The starting design is a 118-residue nanobody against a Streptomyces SseB protein N-terminal domain-containing protein, and it sits with CDR2 and CDR3 across the target's strands and adjoining loops. All effects on binding described here, like the structures, are computed rather than measured.

Target: MRREFTALLGEFRRTAVLLPLSDDGLPLAGDFGGVRWLYTFSDEAALARFAAARGAADQEWAYERVLGARLLDAVAPALRVPCGMAVDVASPGDELLLPPISGVVPDAVAVDAGAYGEGNEQ

Starting nanobody: ELQLVESGGGLVQAGGSLTVSCAASGFPVSSYAMGWSRQAPGKERELVAYIVIADFTGYEDTVKGRFTISRDNAKNTLYLQMNSLKPEDTAMYYCARGLEVLGSPAYWGQGTQVTVSG

This is the structural model for those sequences.
């Protein structure tokens, strides 16, 4: 588990992923359990599968191409809420959730390092 | 080959406790996002708790502080400990691989009924 998670995290950090934007220009996200999960995609095919699953195949999706490391180290901290990455949602077998914890995001915004009040038991 | 089998449901009085279990086969529970969802009569299925690859957990607001999700990797089993149960917690409880609330396809078990009287 620890070795596999570290390898997957490293791969994400080195990948320029697609970050789709909602109509208001904010990152597309889903909220659950006190965490904002940003949708990110390894490539256009993964984003297309997600769009098709949501019935949005006829829409153009605005997105930015962003290095995974920048999402974790800069973008997530700027949102001022606990923020994780939901990678390749709707691509069976490739889905990955990167939670906002120490070792994934900077400690200043890691929920298990005391950020956002109630630290590490959520 | 892939199977999820829930057990441990039953009738319990309000204020009581119950643990439901999910035995998984065909994949290691430690490697996937896993969750417990529930469906009460006449309502949509709702995610109540999840656990992800680094053992990070999250809960729906109405169960936070009362329910605890966990897993035993050696037994390949997912658990939901439910304390301070209320009649509103009455539902069929389903174990799932994948988080449907985030748009993931989910693989579901058959469910186990929890009924809270009182």
């Amino acid at each position: 588990m620890r070795r596999e998670f570290t390898a997957l995290l490293g791969e994400f950090r080195r990948t320029a992923v697609l970050l789709p934007l909602s109509d208001d220009g904010l990152p597309l996200a889903g909220d659950f359990g006190g965490v904002r999960w940003l949708y990110t995609f390894s490539d256009e095919a993964a984003l297309a599968r997600f769009a098709a699953a949501r019935g949005a195949a006829d829409q153009e999706w605005a997105y930015e191409r962003v290095l995974g490391a920048r999402l974790l180290d800069a973008v997530a901290p700027a949102l001022r809420v606990p923020c994780g990455m939901a990678v390749d949602v709707a691509s069976p077998g490739d889905e990955l959730l990167l939670p906002p914890i120490s070792g994934v995001v900077p400690d200043a915004v890691a929920v298990d390092a005391g950020a956002y009040g109630e630290g590490n038991e959520q | 080959e892939l199977q999820l089998v829930e057990s441990g449901g039953g009738l319990v009085q309000a204020g009581g406790s119950l643990t439901v279990s999910c035995a998984a086969s065909g994949f290691p529970v430690s490697s996937y996002a896993m969750g417990w969802s529930r469906q009460a009569p006449g309502k949509e299925r709702e995610l109540v708790a999840y656990i992800v690859i680094a053992d990070f957990t999250g809960y729906e607001d109405t169960v936070k502080g009362r329910f605890t999700i966990s897993r035993d990797n050696a037994k390949n089993t997912l658990y939901l400990q439910m304390n301070s149960l209320k009649p509103e917690d009455t539902a069929m409880y389903y174990c799932a691989r994948g988080l449907e609330v985030l748009g993931s396809p989910a693989y579901w078990g058959q469910g186990t009924q929890v009924t809270v009287s009182g």

Numbering is sequential along each chain, and residues are the nanobody's unless marked as the target's. In CDR2, Tyr50 lies against target Phe32 and Trp37, while Phe56 occupies a hydrophobic patch of target Val35, Pro99, Pro100, Ile101 and Val111. In CDR3, the Leu102 backbone hydrogen-bonds to target Tyr39. Each mutant is built on and compared with the template, the best design so far.

## Mutant 1: p.Gly58Leu, p.Pro105Leu

Gly58 has no steady contact, and Pro105 rests on target Ala90. Predicted binding is weaker. The pose shifts, with Leu58 against target Phe32, Gly33 and Trp37, and Leu105 against target Ala53. The added bulk may displace a better fit.

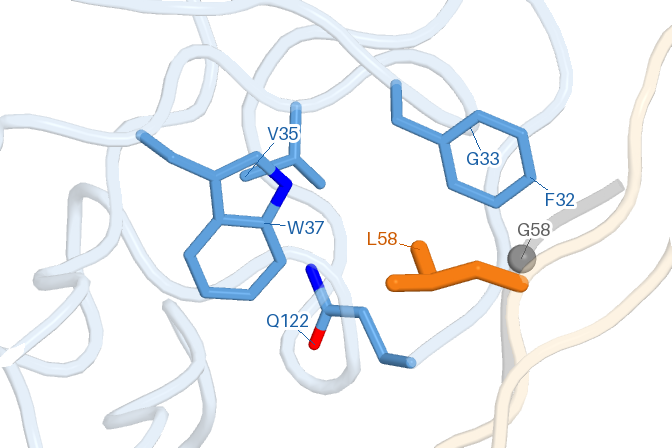
The p.Gly58Leu swap near target Phe32, Gly33 and Trp37, with the old residue gray, the new orange and the target blue. These views use one predicted model apiece and draw its polar contacts as dashes; the text counts only contacts that most of the models share.

## Mutant 2: p.Gly58Asn, p.Leu102Pro

Gly58 changes again, alongside Leu102, whose side chain meets target Gly30 and Trp37. Predicted affinity is essentially unchanged, and the template stays. Asn58 hydrogen-bonds to the backbone of target Phe32 and Gly33, while Pro102, lacking an amide hydrogen, loses the bond to target Tyr39. Gain and loss may cancel.

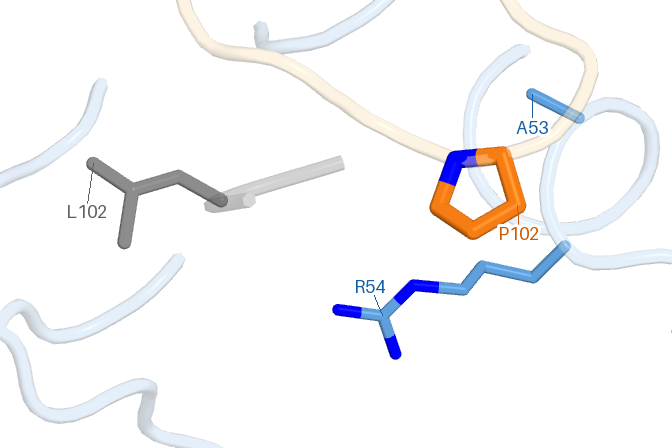
The p.Leu102Pro swap near target Ala53 and Arg54, with the old binder overlaid on the new pose.

## Mutant 3: p.Ile53Met

Ile53, in CDR2, touches target Phe5 and Leu96. Predicted affinity increases, making this the template. Met53 keeps only target Phe5, but Tyr50 gains a hydrogen bond to target Trp37. An unbranched, flexible side chain may let the loop settle better.

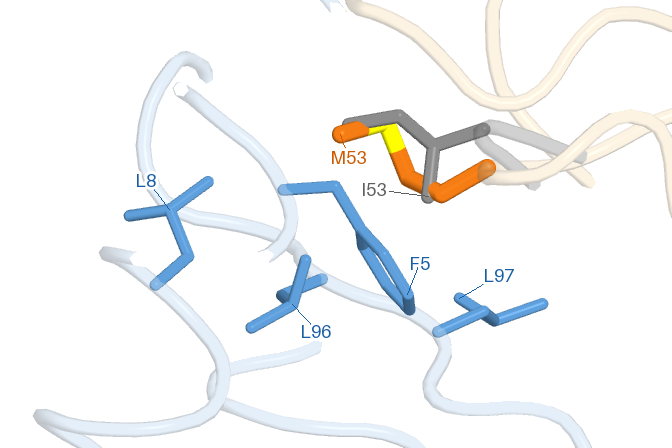
The p.Ile53Met swap beside target Phe5 and Leu96.

## Mutant 4: p.Met53Asn, p.Tyr107Gln

Met53 leans on target Phe5, in a helix; Tyr107 has no lasting partner. The pair is expected to hurt. Gln107 stays free and Asn53 still reaches the ring, but a short polar amide probably suits it less well.

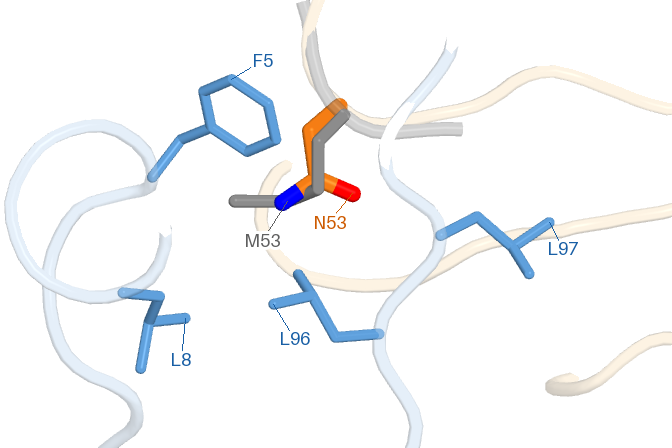
The p.Met53Asn swap beside target Phe5 and Leu8.

## Mutant 5: p.Ser31Ile

Ser31, in CDR1, grazes target Glu4. With isoleucine, predicted affinity is lower. The contact remains marginal, so the swap may simply leave a greasy group exposed beside a charge.

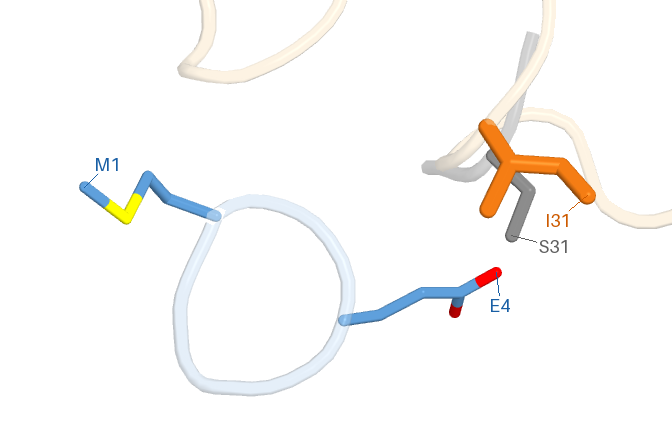
The p.Ser31Ile swap near target Met1 and Glu4.

## Mutant 6: p.Ser30Trp, p.Ala54Pro

Ser30 touches target Met1, and Ala54 target Phe5. Predicted binding is stronger, and both swaps enter the template. Each keeps its partner, and Pro54 adds target Ile101. Proline may also stiffen CDR2, though neither swap is tested alone.

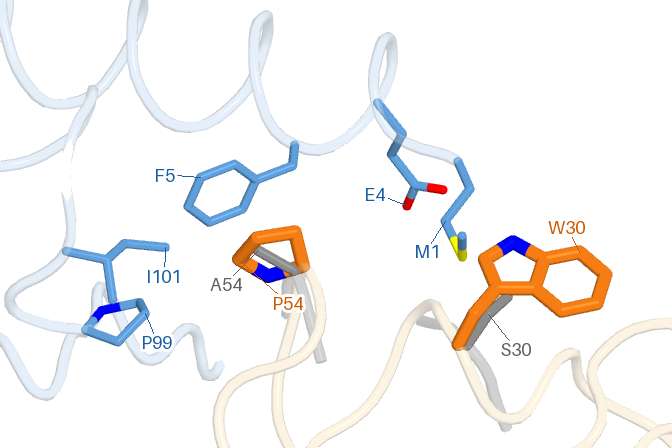
The p.Ala54Pro and p.Ser30Trp swaps with target Met1, Phe5 and Ile101.

## Mutant 7: p.Tyr50Leu, p.Phe56Leu

Tyr50 contacts target Phe32 and Trp37; Phe56 fills its patch and now also reaches target Trp37. Predicted affinity decreases sharply. No reliable pose emerges, perhaps because leucines replace neither the rings' broad surfaces nor the tyrosine's hydrogen bond.

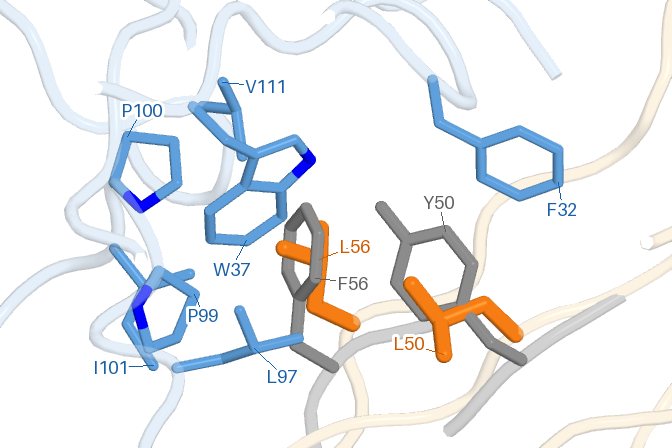
The p.Phe56Leu and p.Tyr50Leu swaps with target Phe32, Trp37 and Pro99.

## Mutant 8: p.Met53Phe, p.Phe56Tyr

Met53 sits on target Phe5, and Phe56 in its hydrophobic patch. Together these swaps are predicted to be very damaging. The binder cannot be placed with confidence; burying a hydroxyl at 56 or crowding position 53 could be responsible.

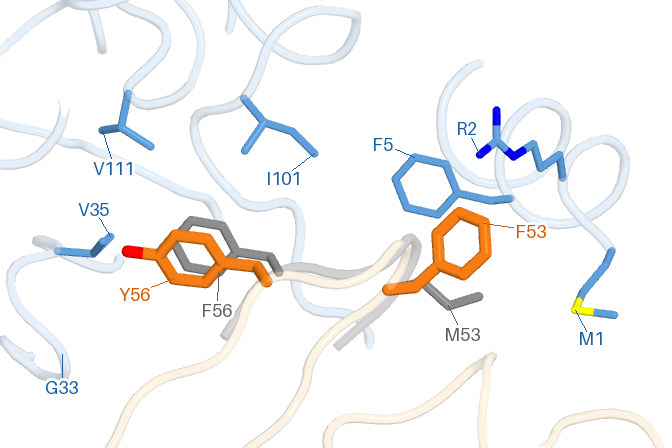
The p.Phe56Tyr and p.Met53Phe swaps with target Phe5, Val35 and Ile101.

## Mutant 9: p.Gly103Ile

Gly103, in CDR3, brushes target Val89 and Ala90. Predicted affinity decreases. Ile103 meets target Val89, Glu95 and Leu97, but Ser104 and Pro105 lose their contacts, and the bond to target Tyr39 passes from Leu102 to Val101. Accommodating the side chain apparently costs more than it returns.

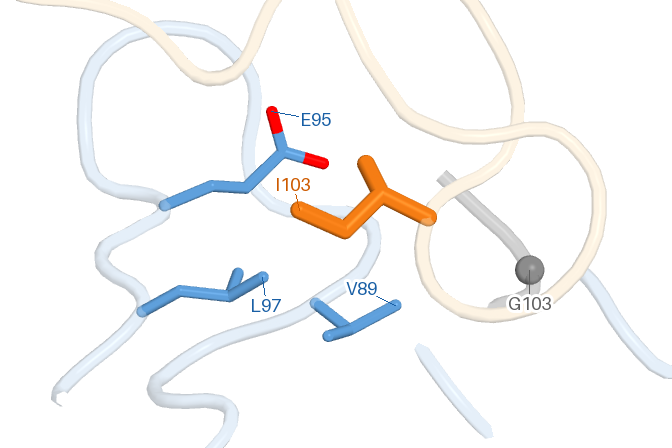
The p.Gly103Ile swap among target Val89, Glu95 and Leu97.

## Mutant 10: p.Tyr50Phe, p.Met53Phe

Tyr50 hydrogen-bonds to target Trp37, and Met53 contacts target Phe5. Predicted binding is much weaker. Phe50 keeps the packing without the bond, Phe53 extends to target Met1 and Arg2, and Pro54 leaves target Phe5. Either the missing hydroxyl or the bulkier residue at 53 may matter.

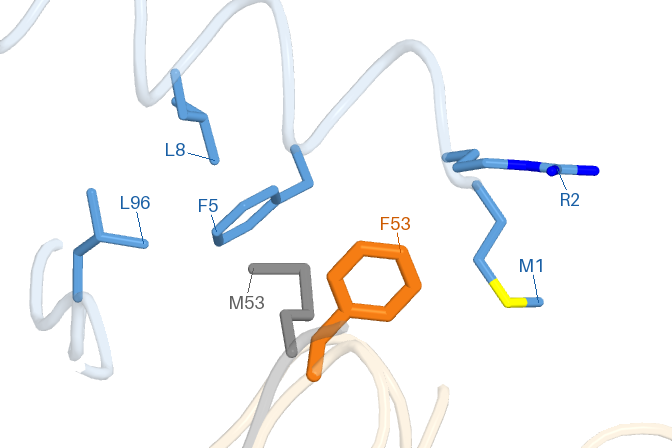
The p.Met53Phe swap beside target Met1, Arg2 and Phe5.

## Mutant 11: p.Pro54Gly, p.Leu99Val

Pro54 touches target Phe5 and Ile101, while Leu99 skims target Leu97. This mutant has lower predicted affinity. Both new residues make only glancing contact, the pose moves, and Leu102 loses its bond to target Tyr39. Glycine plausibly leaves CDR2 too loose.

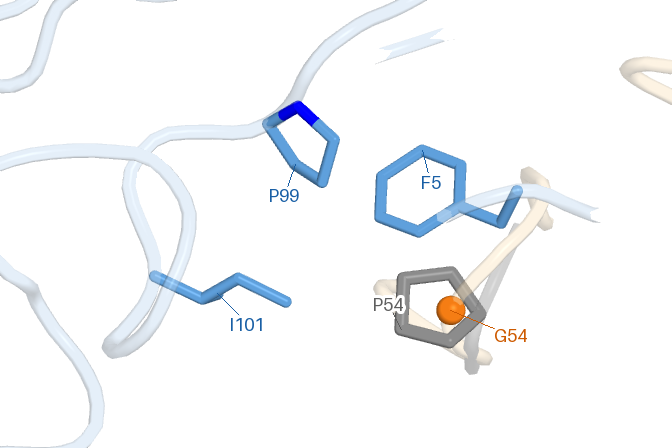
The p.Pro54Gly swap near target Phe5, Pro99 and Ile101.

## Mutant 12: p.Ser104Arg, p.Pro105Gly

Ser104 hydrogen-bonds to target Glu95, and Pro105 lies on target Ala90. The combination is expected to hurt badly. The pose is uncertain, so contacts offer no explanation, although losing proline could destabilize CDR3.

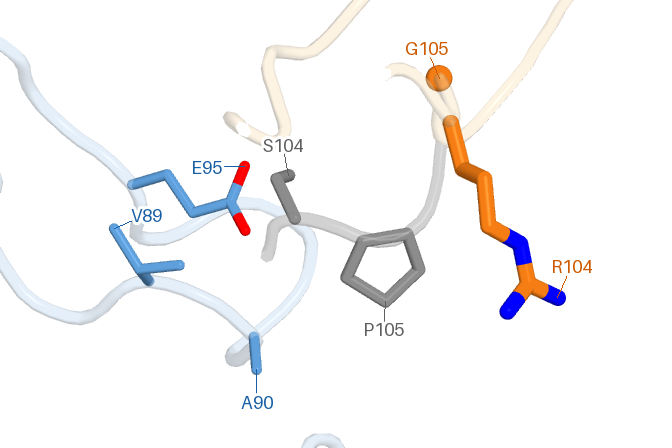
The p.Ser104Arg and p.Pro105Gly swaps laid onto the earlier pose, near target Ala90 and Glu95.

## Mutant 13: p.Phe56Ile, p.Gly103Tyr

Phe56 is seated in its patch, whereas Gly103 hardly reaches target Val89 and Ala90. Predicted affinity is far lower, with no dependable pose. Branched isoleucine may fit the patch poorly, and tyrosine may crowd CDR3.

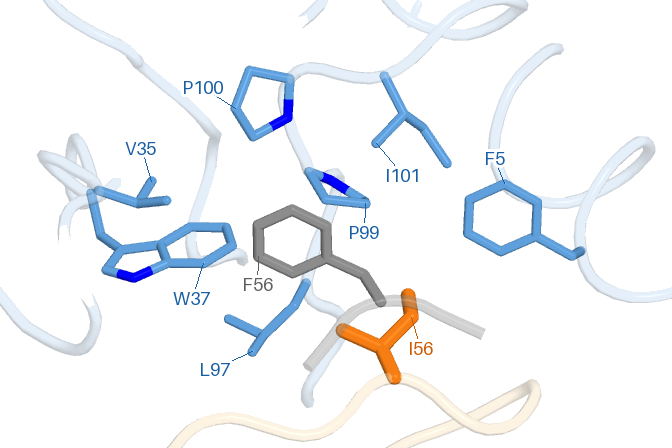
The p.Phe56Ile swap among target Val35, Pro99 and Ile101.

## Mutant 14: p.Phe56Gly, p.Val101Ile

Phe56 covers the patch around target Pro99, and Val101 touches target Phe32. Predicted binding is far weaker. Again no pose is convincing, and the likeliest cause is the emptied patch, though the swaps are not separated.

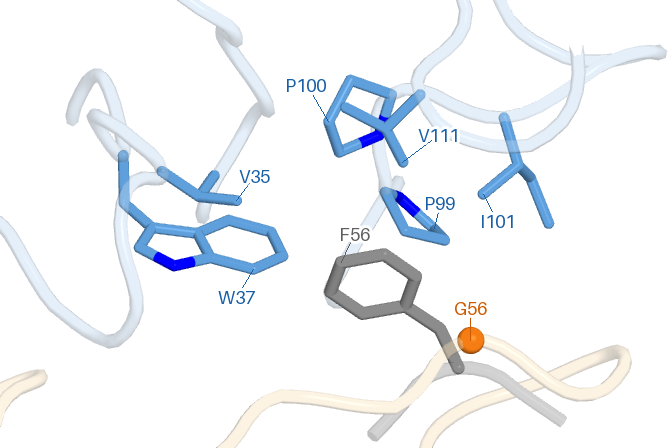
The p.Phe56Gly swap among target Val35, Pro100 and Val111.

## Mutant 15: p.Trp30Ser, p.Glu100Asp

Trp30 rests on target Met1; Glu100, in CDR3, has no stable contact. Predicted affinity increases greatly, and this becomes the template. In a shifted pose, the restored Ser30 is free, while Asp100 forms a salt bridge with target Arg54, hydrogen-bonds to target Tyr39 and touches target Val89. Tyr50 gains a bond to the target Phe32 backbone, though Ser104 and Pro105 let go. The shorter acid probably places its charge better, but the reversion may contribute.

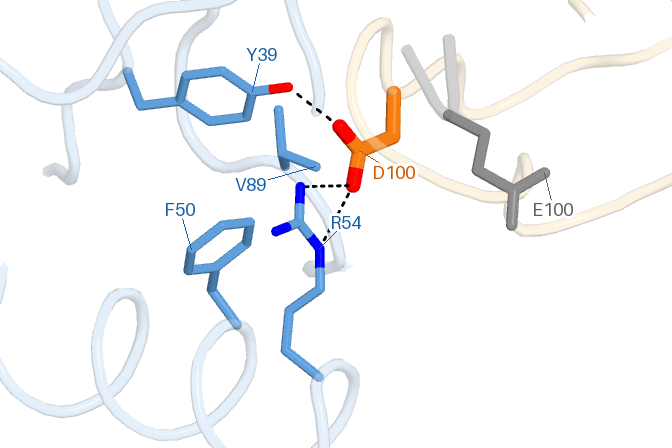
The p.Glu100Asp swap with target Tyr39, Arg54 and Val89, the old binder overlaid on the new pose.

## Mutant 16: p.Ser31Lys, p.Leu102Pro

Ser31 is now free, while Leu102 contacts target Ala29, Gly30 and Tyr39. The swaps are predicted to be severely damaging. Lys31 finds no partner, Pro102 only grazes target Arg54, and Asp100 also loses target Tyr39. Proline may cost more than in mutant 2 because more now depends on that tyrosine and no Asn58 compensates.

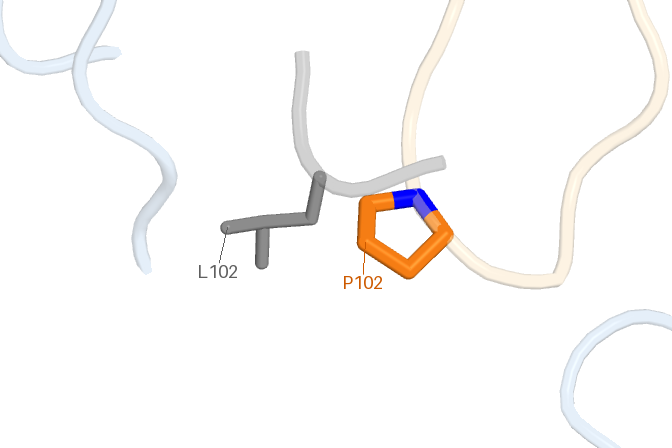
The p.Leu102Pro swap, with the old binder overlaid on the new pose.

## Mutant 17: p.Met53Glu, p.Leu99Met

Met53 lies against target Phe5, and Leu99 just reaches target Val89. Predicted affinity decreases steeply. Met99 stays peripheral and Glu53 remains on the ring, where a charge is probably costly to desolvate. Tyr50 loses its backbone partner, and Arg97 its salt bridge to target Glu95.

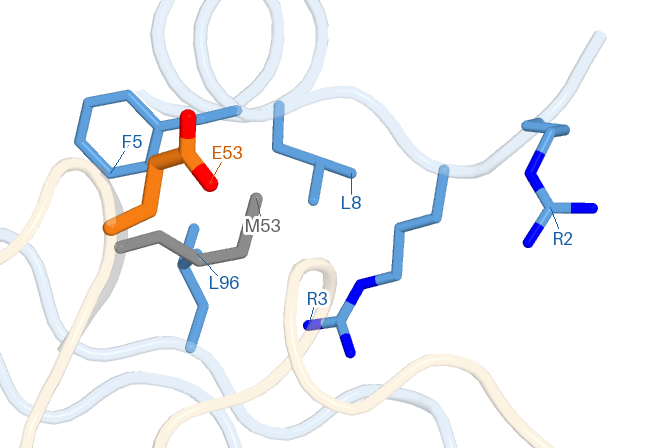
The p.Met53Glu swap near target Phe5, Leu8 and Leu96.

## Mutant 18: p.Tyr32Asn, p.Val101Tyr

Tyr32 covers target Gly93 and Glu95; Val101 nestles among target Gly30, Phe32, Trp37 and Tyr39. Predicted binding is weaker. The pose shifts, Asn32 disengages, and Tyr101 retains only target Phe32, suggesting that the ring is too large for valine's niche.

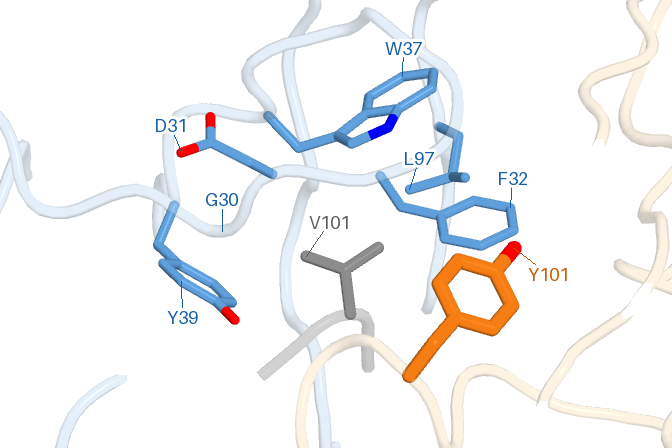
The p.Val101Tyr swap with target Phe32, Trp37 and Tyr39.

## What this target wants

The best design is mutant 15, carrying p.Ile53Met, p.Ala54Pro and p.Glu100Asp, with predicted affinity far higher than the start.

Final nanobody: ELQLVESGGGLVQAGGSLTVSCAASGFPVSSYAMGWSRQAPGKERELVAYIVMPDFTGYEDTVKGRFTISRDNAKNTLYLQMNSLKPEDTAMYYCARGLDVLGSPAYWGQGTQVTVSG

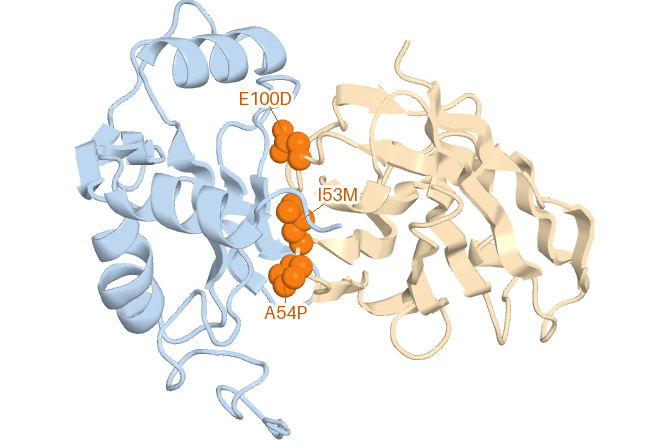
The final complex, target pale blue and binder pale orange, with side chains that differ from the start as orange spheres.

In CDR2, the predictions favor phenylalanine at 56 for the hydrophobic patch, a hydrogen-bonding tyrosine at 50, and flexible, nonpolar methionine at 53 beside proline at 54 for target Phe5. In CDR3, they favor a short acid at 100 facing target Arg54, with compact valine at 101 and leucine at 102, whose backbones bond to target Tyr39.

They argue against replacing Phe56, against polar or aromatic residues at 53, and against bulk at 31 or 103, although much of this rests on paired swaps. Extra contacts are not expected to help when they cost the loops their existing fit.